Designing a minibinder against a putative Acetobacter ABC transporter ATP-binding subunit

The binder covered a largely hydrophobic stretch of β-strands, with neighbouring helices and loops, on a putative ABC transport ATP-binding subunit from Acetobacter. Its own first and third strands paired with the target's strands, while its helices lay across them.

Target sequence (possibly a single domain): MPALFSASGALEEDAIQSALESLTLFGIPQLAMQAMDELSGGQRQLVGLAQALSRKPQALLLDEPLSALDLHHQFAVMDILRRESAAHQLVTVLVLHDLNIALNMTDFVTVLHDGQMVASGPPTAVLTPELLRDVYRVHARVEEGADGKKFVSVDGIA

Starting 73-residue binder: MERIRIIAIIDVDSPGSNLQKALKKLAESGLPDEEANELIKKAAENFEKLEKGEEVEYDFESYDGVGYLRKKS

This is the structural model for those sequences.
Amino acid sequence: MPALFSASGALEEDAIQSALESLTLFGIPQLAMQAMDELSGGQRQLVGLAQALSRKPQALLLDEPLSALDLHHQFAVMDILRRESAAHQLVTVLVLHDLNIALNMTDFVTVLHDGQMVASGPPTAVLTPELLRDVYRVHARVEEGADGKKFVSVDGIA
Amino acid sequence: MERIRIIAIIDVDSPGSNLQKALKKLAESGLPDEEANELIKKAAENFEKLEKGEEVEYDFESYDGVGYLRKKS
């Protein structure tokens, strides 16, 4: 059974078409016709995300959606989420660990340490040298590149 | 005030963070964007109801690390 049909209880052709459009935007339309057991873990996550987007949600909850993806697909996912937020007022919460993606591609960051919220706010207000020292136990700098993007540069163990 | 649409949760100590607990803490603390704040609270409530086996007010599914909230059709 094709992946788009195997996990879905949906009988709606519009939802299937929308998921195909999402897979096309991800650059992987061919996955629509493959069985789930033929997909890698990262491919299954992309199909699952395409299915979720096809439901036209108001909120999307993603648990480490980038962890199994190569760099190309990590940015493809983030680009689509930013487009969907602009087009449909979609609110997305995602668990991620890449500080530079959080700095440059998200609007709000919440940091958990020992099960407690230790910081929350705009990315640049949260991801500071002080937080990196106190919570990550590293010495780090937050720098700005020529294009205005910010990045964390780790200098060593604190 | 800028609109809040993409919210990162970073769990420093665990790559397998508890998304439901993190979402609950975010809902309790609140967001400065009222529209996003209301959606996060609804998502947290429905996630909690689903965990308890209670009926939910919205379509809410969570599997393979992907969940969503939308009005029932």

All structures and binding effects here were computed, and none was measured. Each candidate was made from the current lead and compared with it, beginning with the starting binder. Substituted positions belong to the binder, and the residues they touch belong to the target.

The first candidate combined I10W and E35Y. I10 lay against L96 and V109, while E35 had no steady partner. The pair was predicted to bind about the same and was not kept. W10 reached a pocket around H97 and L99 and hydrogen-bonded to Y136, and Y35 met Q89 and V91. Small losses elsewhere may have offset these gains.

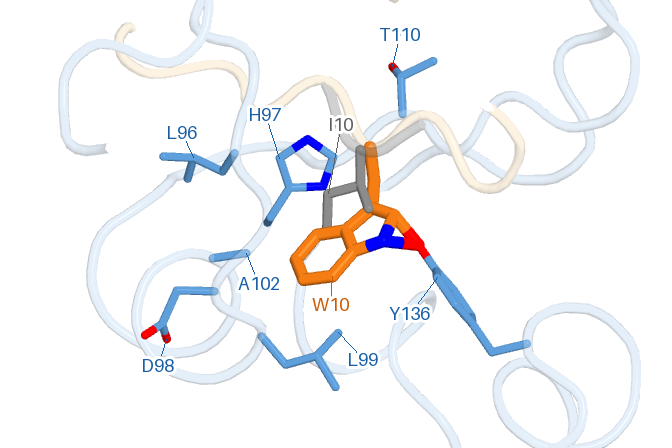
I10W near target L96, H97, L99 and Y136, with the old side chain gray, the new one orange and target residues blue. Only one of the repeated predictions is pictured each time, with dashes for its possible hydrogen bonds; the text goes by what most predictions agree on, which may be fewer bonds.

Next came D13I, S17T and L31F. D13 hydrogen-bonded to H113 and the D114 backbone, S17 grazed V95, and L31 rested on F108. What followed was a predicted impairment. T17 leaned on V95 and F31 stayed on F108, but isoleucine could not make the aspartate's hydrogen bonds, which perhaps outweighed removing a like charge beside D114.

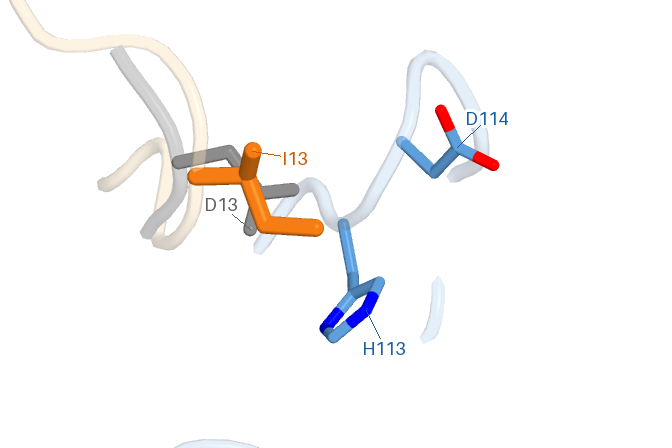
D13I beside target H113 and D114.

L31M and F60L changed residues touching F108 and L61, respectively. The model suggested that affinity stayed where it was, so the lead was unchanged. M31 still covered F108. L60 almost lost L61, but the binder's F47 picked it up, possibly compensating.

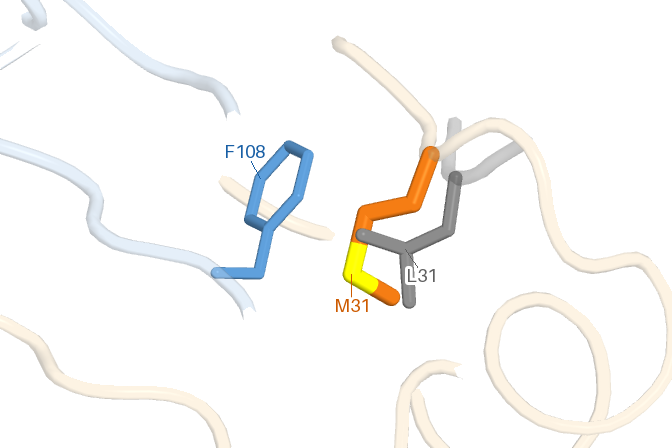
L31M beside target F108.

I6Q and R70K altered an isoleucine lying against L81, R82 and T106 and an arginine beside R55. Under these substitutions, predicted binding was essentially unaffected, and neither was kept. Q6 preserved the strand pairing and hydrogen-bonded to the L81 backbone, while K70 retained the bond to the R55 backbone. Both sites seemed tolerant.

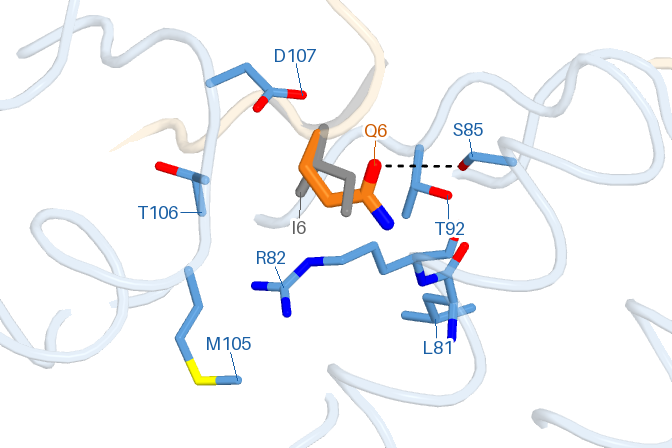
I6Q among target L81, R82, T106 and D107.

Another candidate carried A8F, Y68R and L69Y. A8 faced L96 and T106, Y68 lay across A52, R55 and P57, and L69 paired with Q58 and A59. One would expect this variant to bind more weakly than the current lead. F8 reached further, to H97 and A102, but positions 68 and 69 lost all steady contact. A loosened third strand was a plausible cause, perhaps because R68 was repelled by R55.

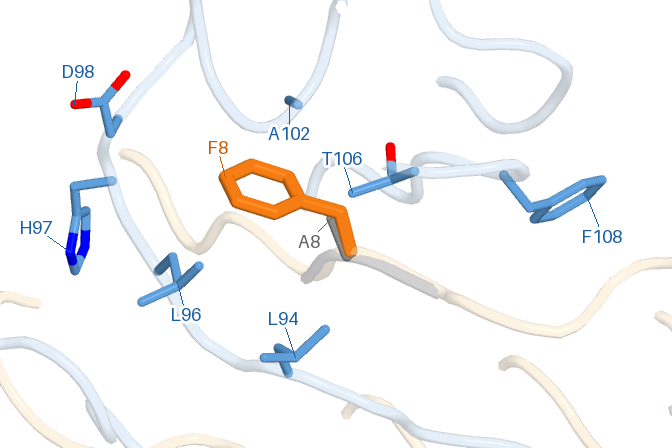
A8F among target L96, H97, A102 and T106.

L19F and L31I replaced one leucine touching L61 and D63 and another touching F108. The computed verdict was an improved binder, and it became the current lead. F19 extended to V93 and V95, while I31 stayed on F108. Fuller coverage of hydrophobic strands by the ring was the likelier explanation, though neither substitution was tried alone.

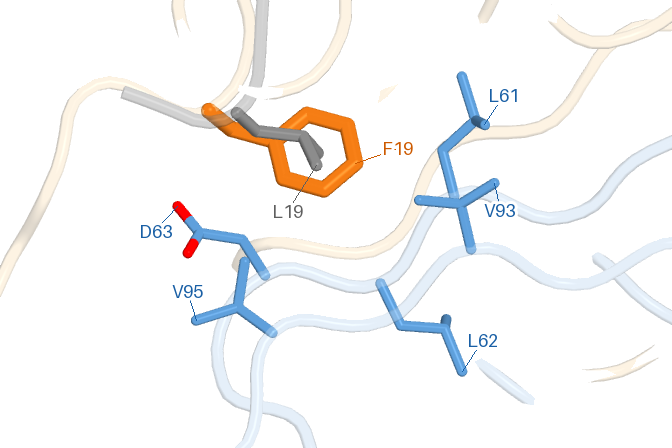
L19F over target L61, D63, V93 and V95.

V12R, L26T and A43E changed residues resting on V135 and Y136, on V93, and on L61, respectively. Here the prediction was weaker binding. R12 kept its partners and added H113, but T26 shifted to T110 and E43 nearly lost L61. Putting polar groups over hydrophobic strands probably carried a cost.

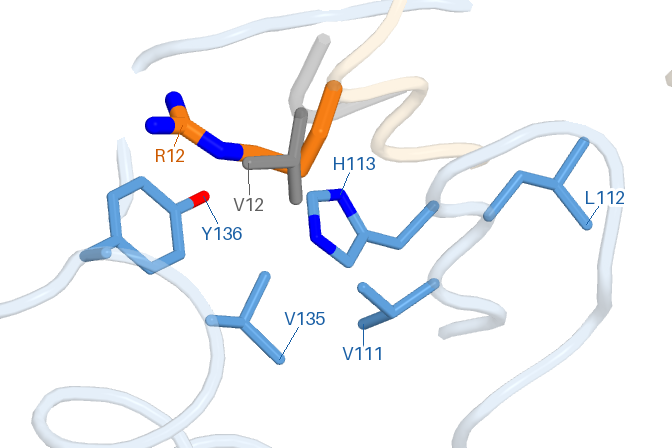
V12R near target H113, V135 and Y136.

The binder was then changed by A22Q, V66I and G67A. A22 only brushed L112, V66 sat against G48, L49 and L62, and G67 paired with L61 through its backbone. The predicted result was enhancement, and all three joined the current lead. Q22 reached L112, I66 kept the same neighbours, and the A67 methyl met L61. The binder's Y63 also gained a hydrogen bond to the G48 backbone. Modest additions of bulk may have filled gaps, and alanine generally suits a strand better than glycine.

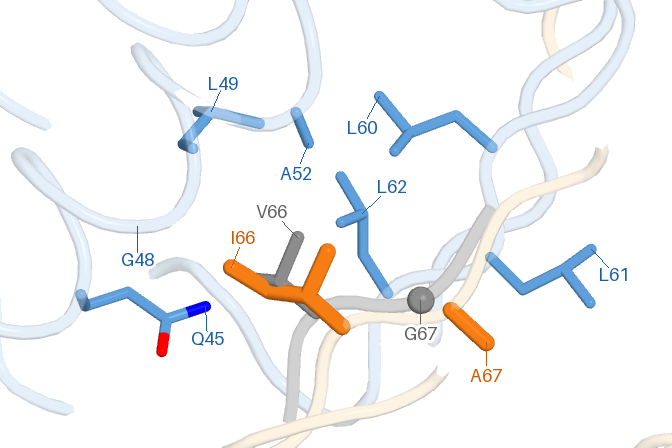
V66I and G67A near target G48, L49, L61 and L62.

R5Y, F19H and K72Y came next. R5 touched S85 and V91, F19 now covered L61, L62, D63 and V95, and K72 skimmed Q58. The model put affinity lower than before. Y5 traded V91 for Q89, Y72 had no steady partner, and H19 retained only D63. The smaller, more polar ring apparently abandoned the hydrophobic patch.

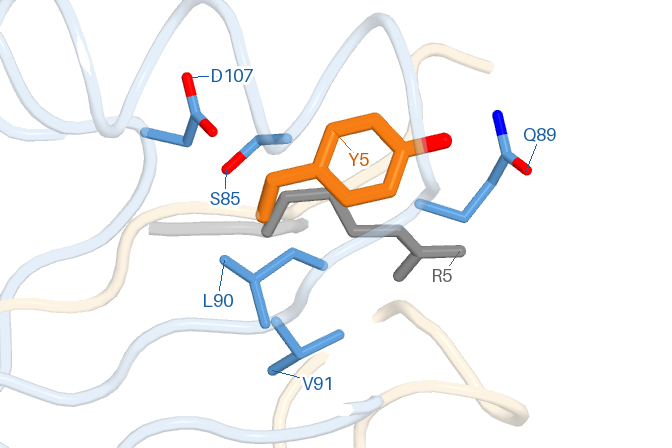
R5Y near target S85, Q89, V91 and D107.

I9W, F19R and L69F followed. I9 lay against V93, V95 and L112, F19 covered its patch around L61, and L69 touched A59. Under this combination, predicted binding was far worse. W9 left V93 and reached T110 and M117, R19 held only L61, and F69 kept the leucine's contacts. A charge on a hydrophobic surface, with a bulky indole nearby, could have disrupted the centre of the interface.

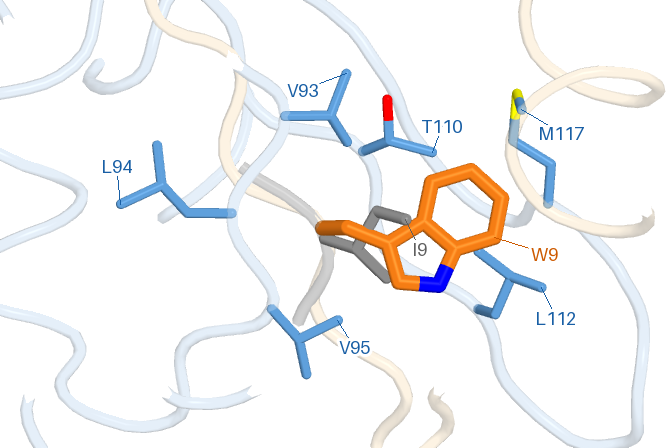
I9W among target V93, V95, T110, L112 and M117.

I4P, I7V and A8I altered the start of the binder, where I4 touched F108, I7 bridged V93 and F108, and A8 faced L96 and T106. This variant was expected to bind less tightly than the current lead. P4 mostly withdrew from F108 and V7 lost V93. I8 gained neighbours, as F8 had, again without a net benefit, so that site may prefer a small residue.

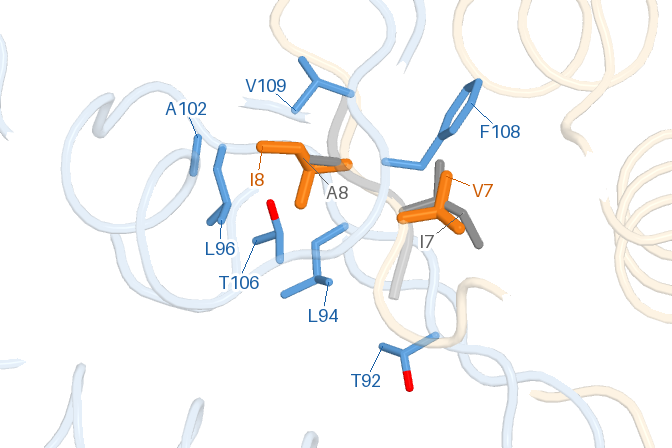
A8I and I7V near target L94, L96, T106 and F108.

Another candidate combined I10H, D11G and A67G. I10 contacted L96, V109 and L127, D11 touched L112, and A67 touched L61. The computed verdict was an impaired binder. H10 hydrogen-bonded to Y136 and the H97 backbone but gave up V109 and L127. Both glycines lost their side-chain contacts and probably made their strands more flexible.

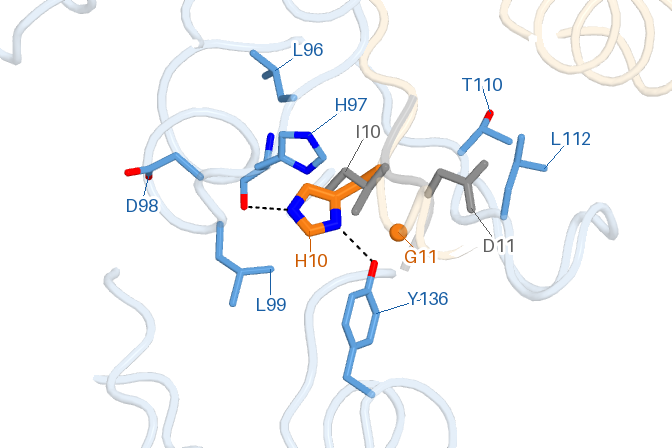
I10H and D11G near target L96, H97, L112 and Y136.

D11E and A43E changed residues lying against L112 and L61, respectively. This pair was predicted to bind worse. E11 still touched L112, but the binder's neighbouring D13 lost its hydrogen bonds to H113 and D114. E43 again made little contact with L61, consistent with a poor site for a charge.

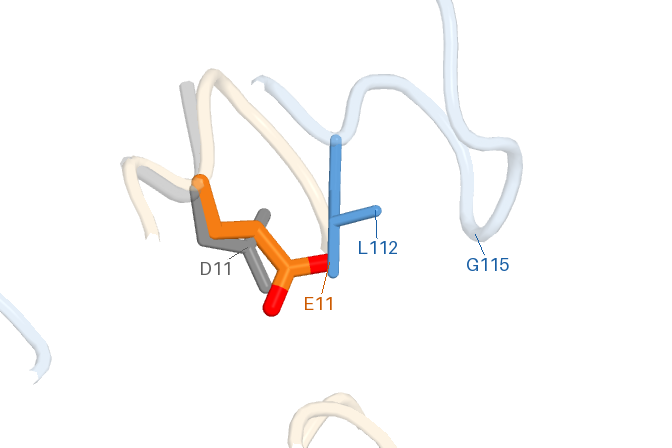
D11E near target L112 and G115.

The binder was next changed by A67I and K72H, where A67 met L61 and K72 only grazed Q58. Impairment was predicted. I67 kept both the pairing and the side-chain contact with L61, H72 had no steady partner, and the binder's Y63 lost its bond to G48. Crowding at position 67 was possible, though the contacts did not clearly explain the result.

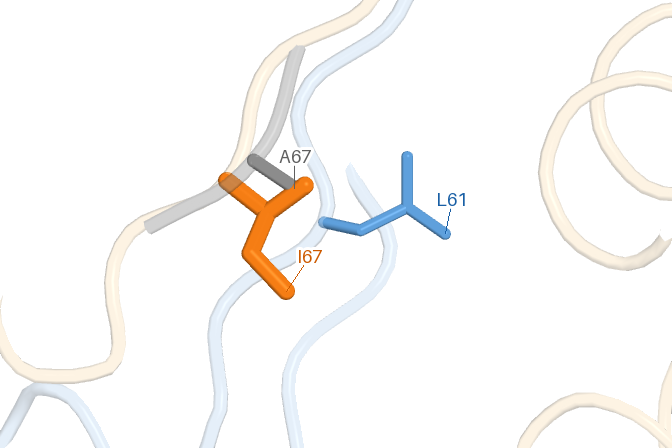
A67I beside target L61.

I10W returned alongside F19I. I10 had been touching L96, V109 and L127, and F19 was on L61, L62, D63 and V95. The model suggested reduced affinity. W10 again bonded to Y136, and I19 touched the same residues as the phenylalanine. Since I10W had appeared in a neutral candidate earlier, suspicion fell on losing the broad ring, although the background differed.

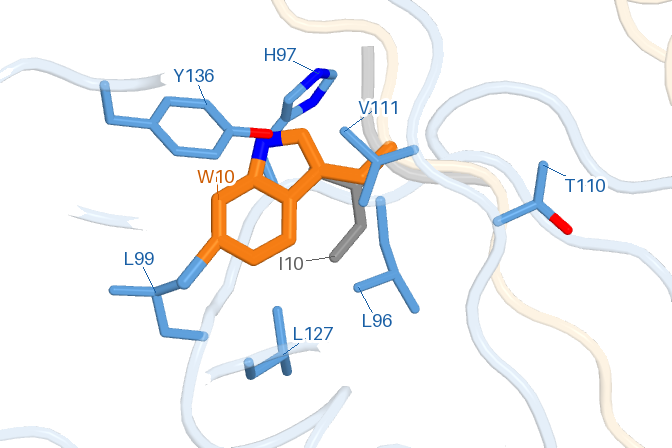
I10W among target H97, L99, V111, L127 and Y136.

I4L and Y68F changed an isoleucine on F108 and a tyrosine spanning A52, R55, P57 and L60. Under these substitutions, predicted binding was far worse. L4 kept F108 and added D107, whereas F68 left all the tyrosine's partners for L61. That departure was the likelier cause, echoing Y68R. The lead's tyrosine showed no hydrogen bond, so why removing its hydroxyl would move the ring was unclear.

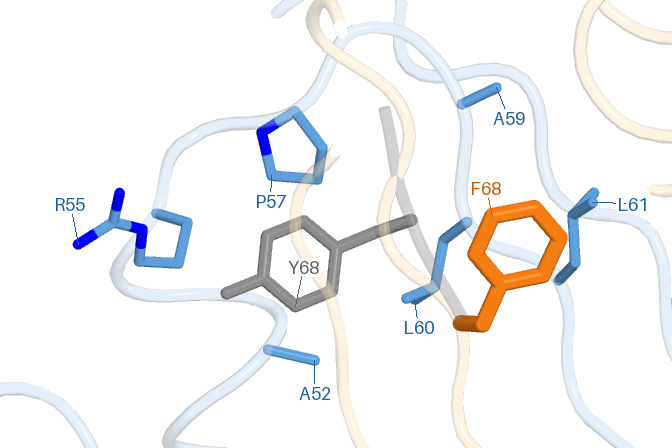
Y68F near target A52, R55, P57, L60 and L61.

The best design overall carried L19F, A22Q, L31I, V66I and G67A. It was predicted to bind better than the starting binder, with a confidently modelled interface.

Final sequence: MERIRIIAIIDVDSPGSNFQKQLKKLAESGIPDEEANELIKKAAENFEKLEKGEEVEYDFESYDGIAYLRKKS

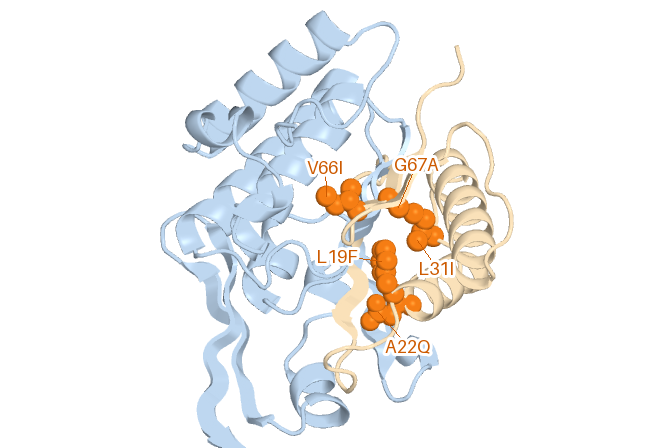
The final complex, with the target pale blue, the binder pale orange and side chains that differ from the start as orange spheres.

The predictions favored a binder that paired its first strand with target T92 to L96 and D107 to L112, and its third with Q58 to L61. On that framework they favored binder isoleucines at 7 and 9, phenylalanine at 19 over target L61 and V95, and tyrosine at 68 beside target A52, R55 and P57. Alanine suited binder positions 8, 43 and 67, with isoleucine at 66, glutamine at 22 and aspartates at 11 and 13. Positions 6, 10, 31, 60 and 70 appeared more forgiving. Because substitutions always came in groups, these individual preferences remain inferences. The things to avoid were polar or charged side chains over the hydrophobic strands, glycine within the paired strands, extra bulk at the alanine sites, and anything that displaced the binder's Y68.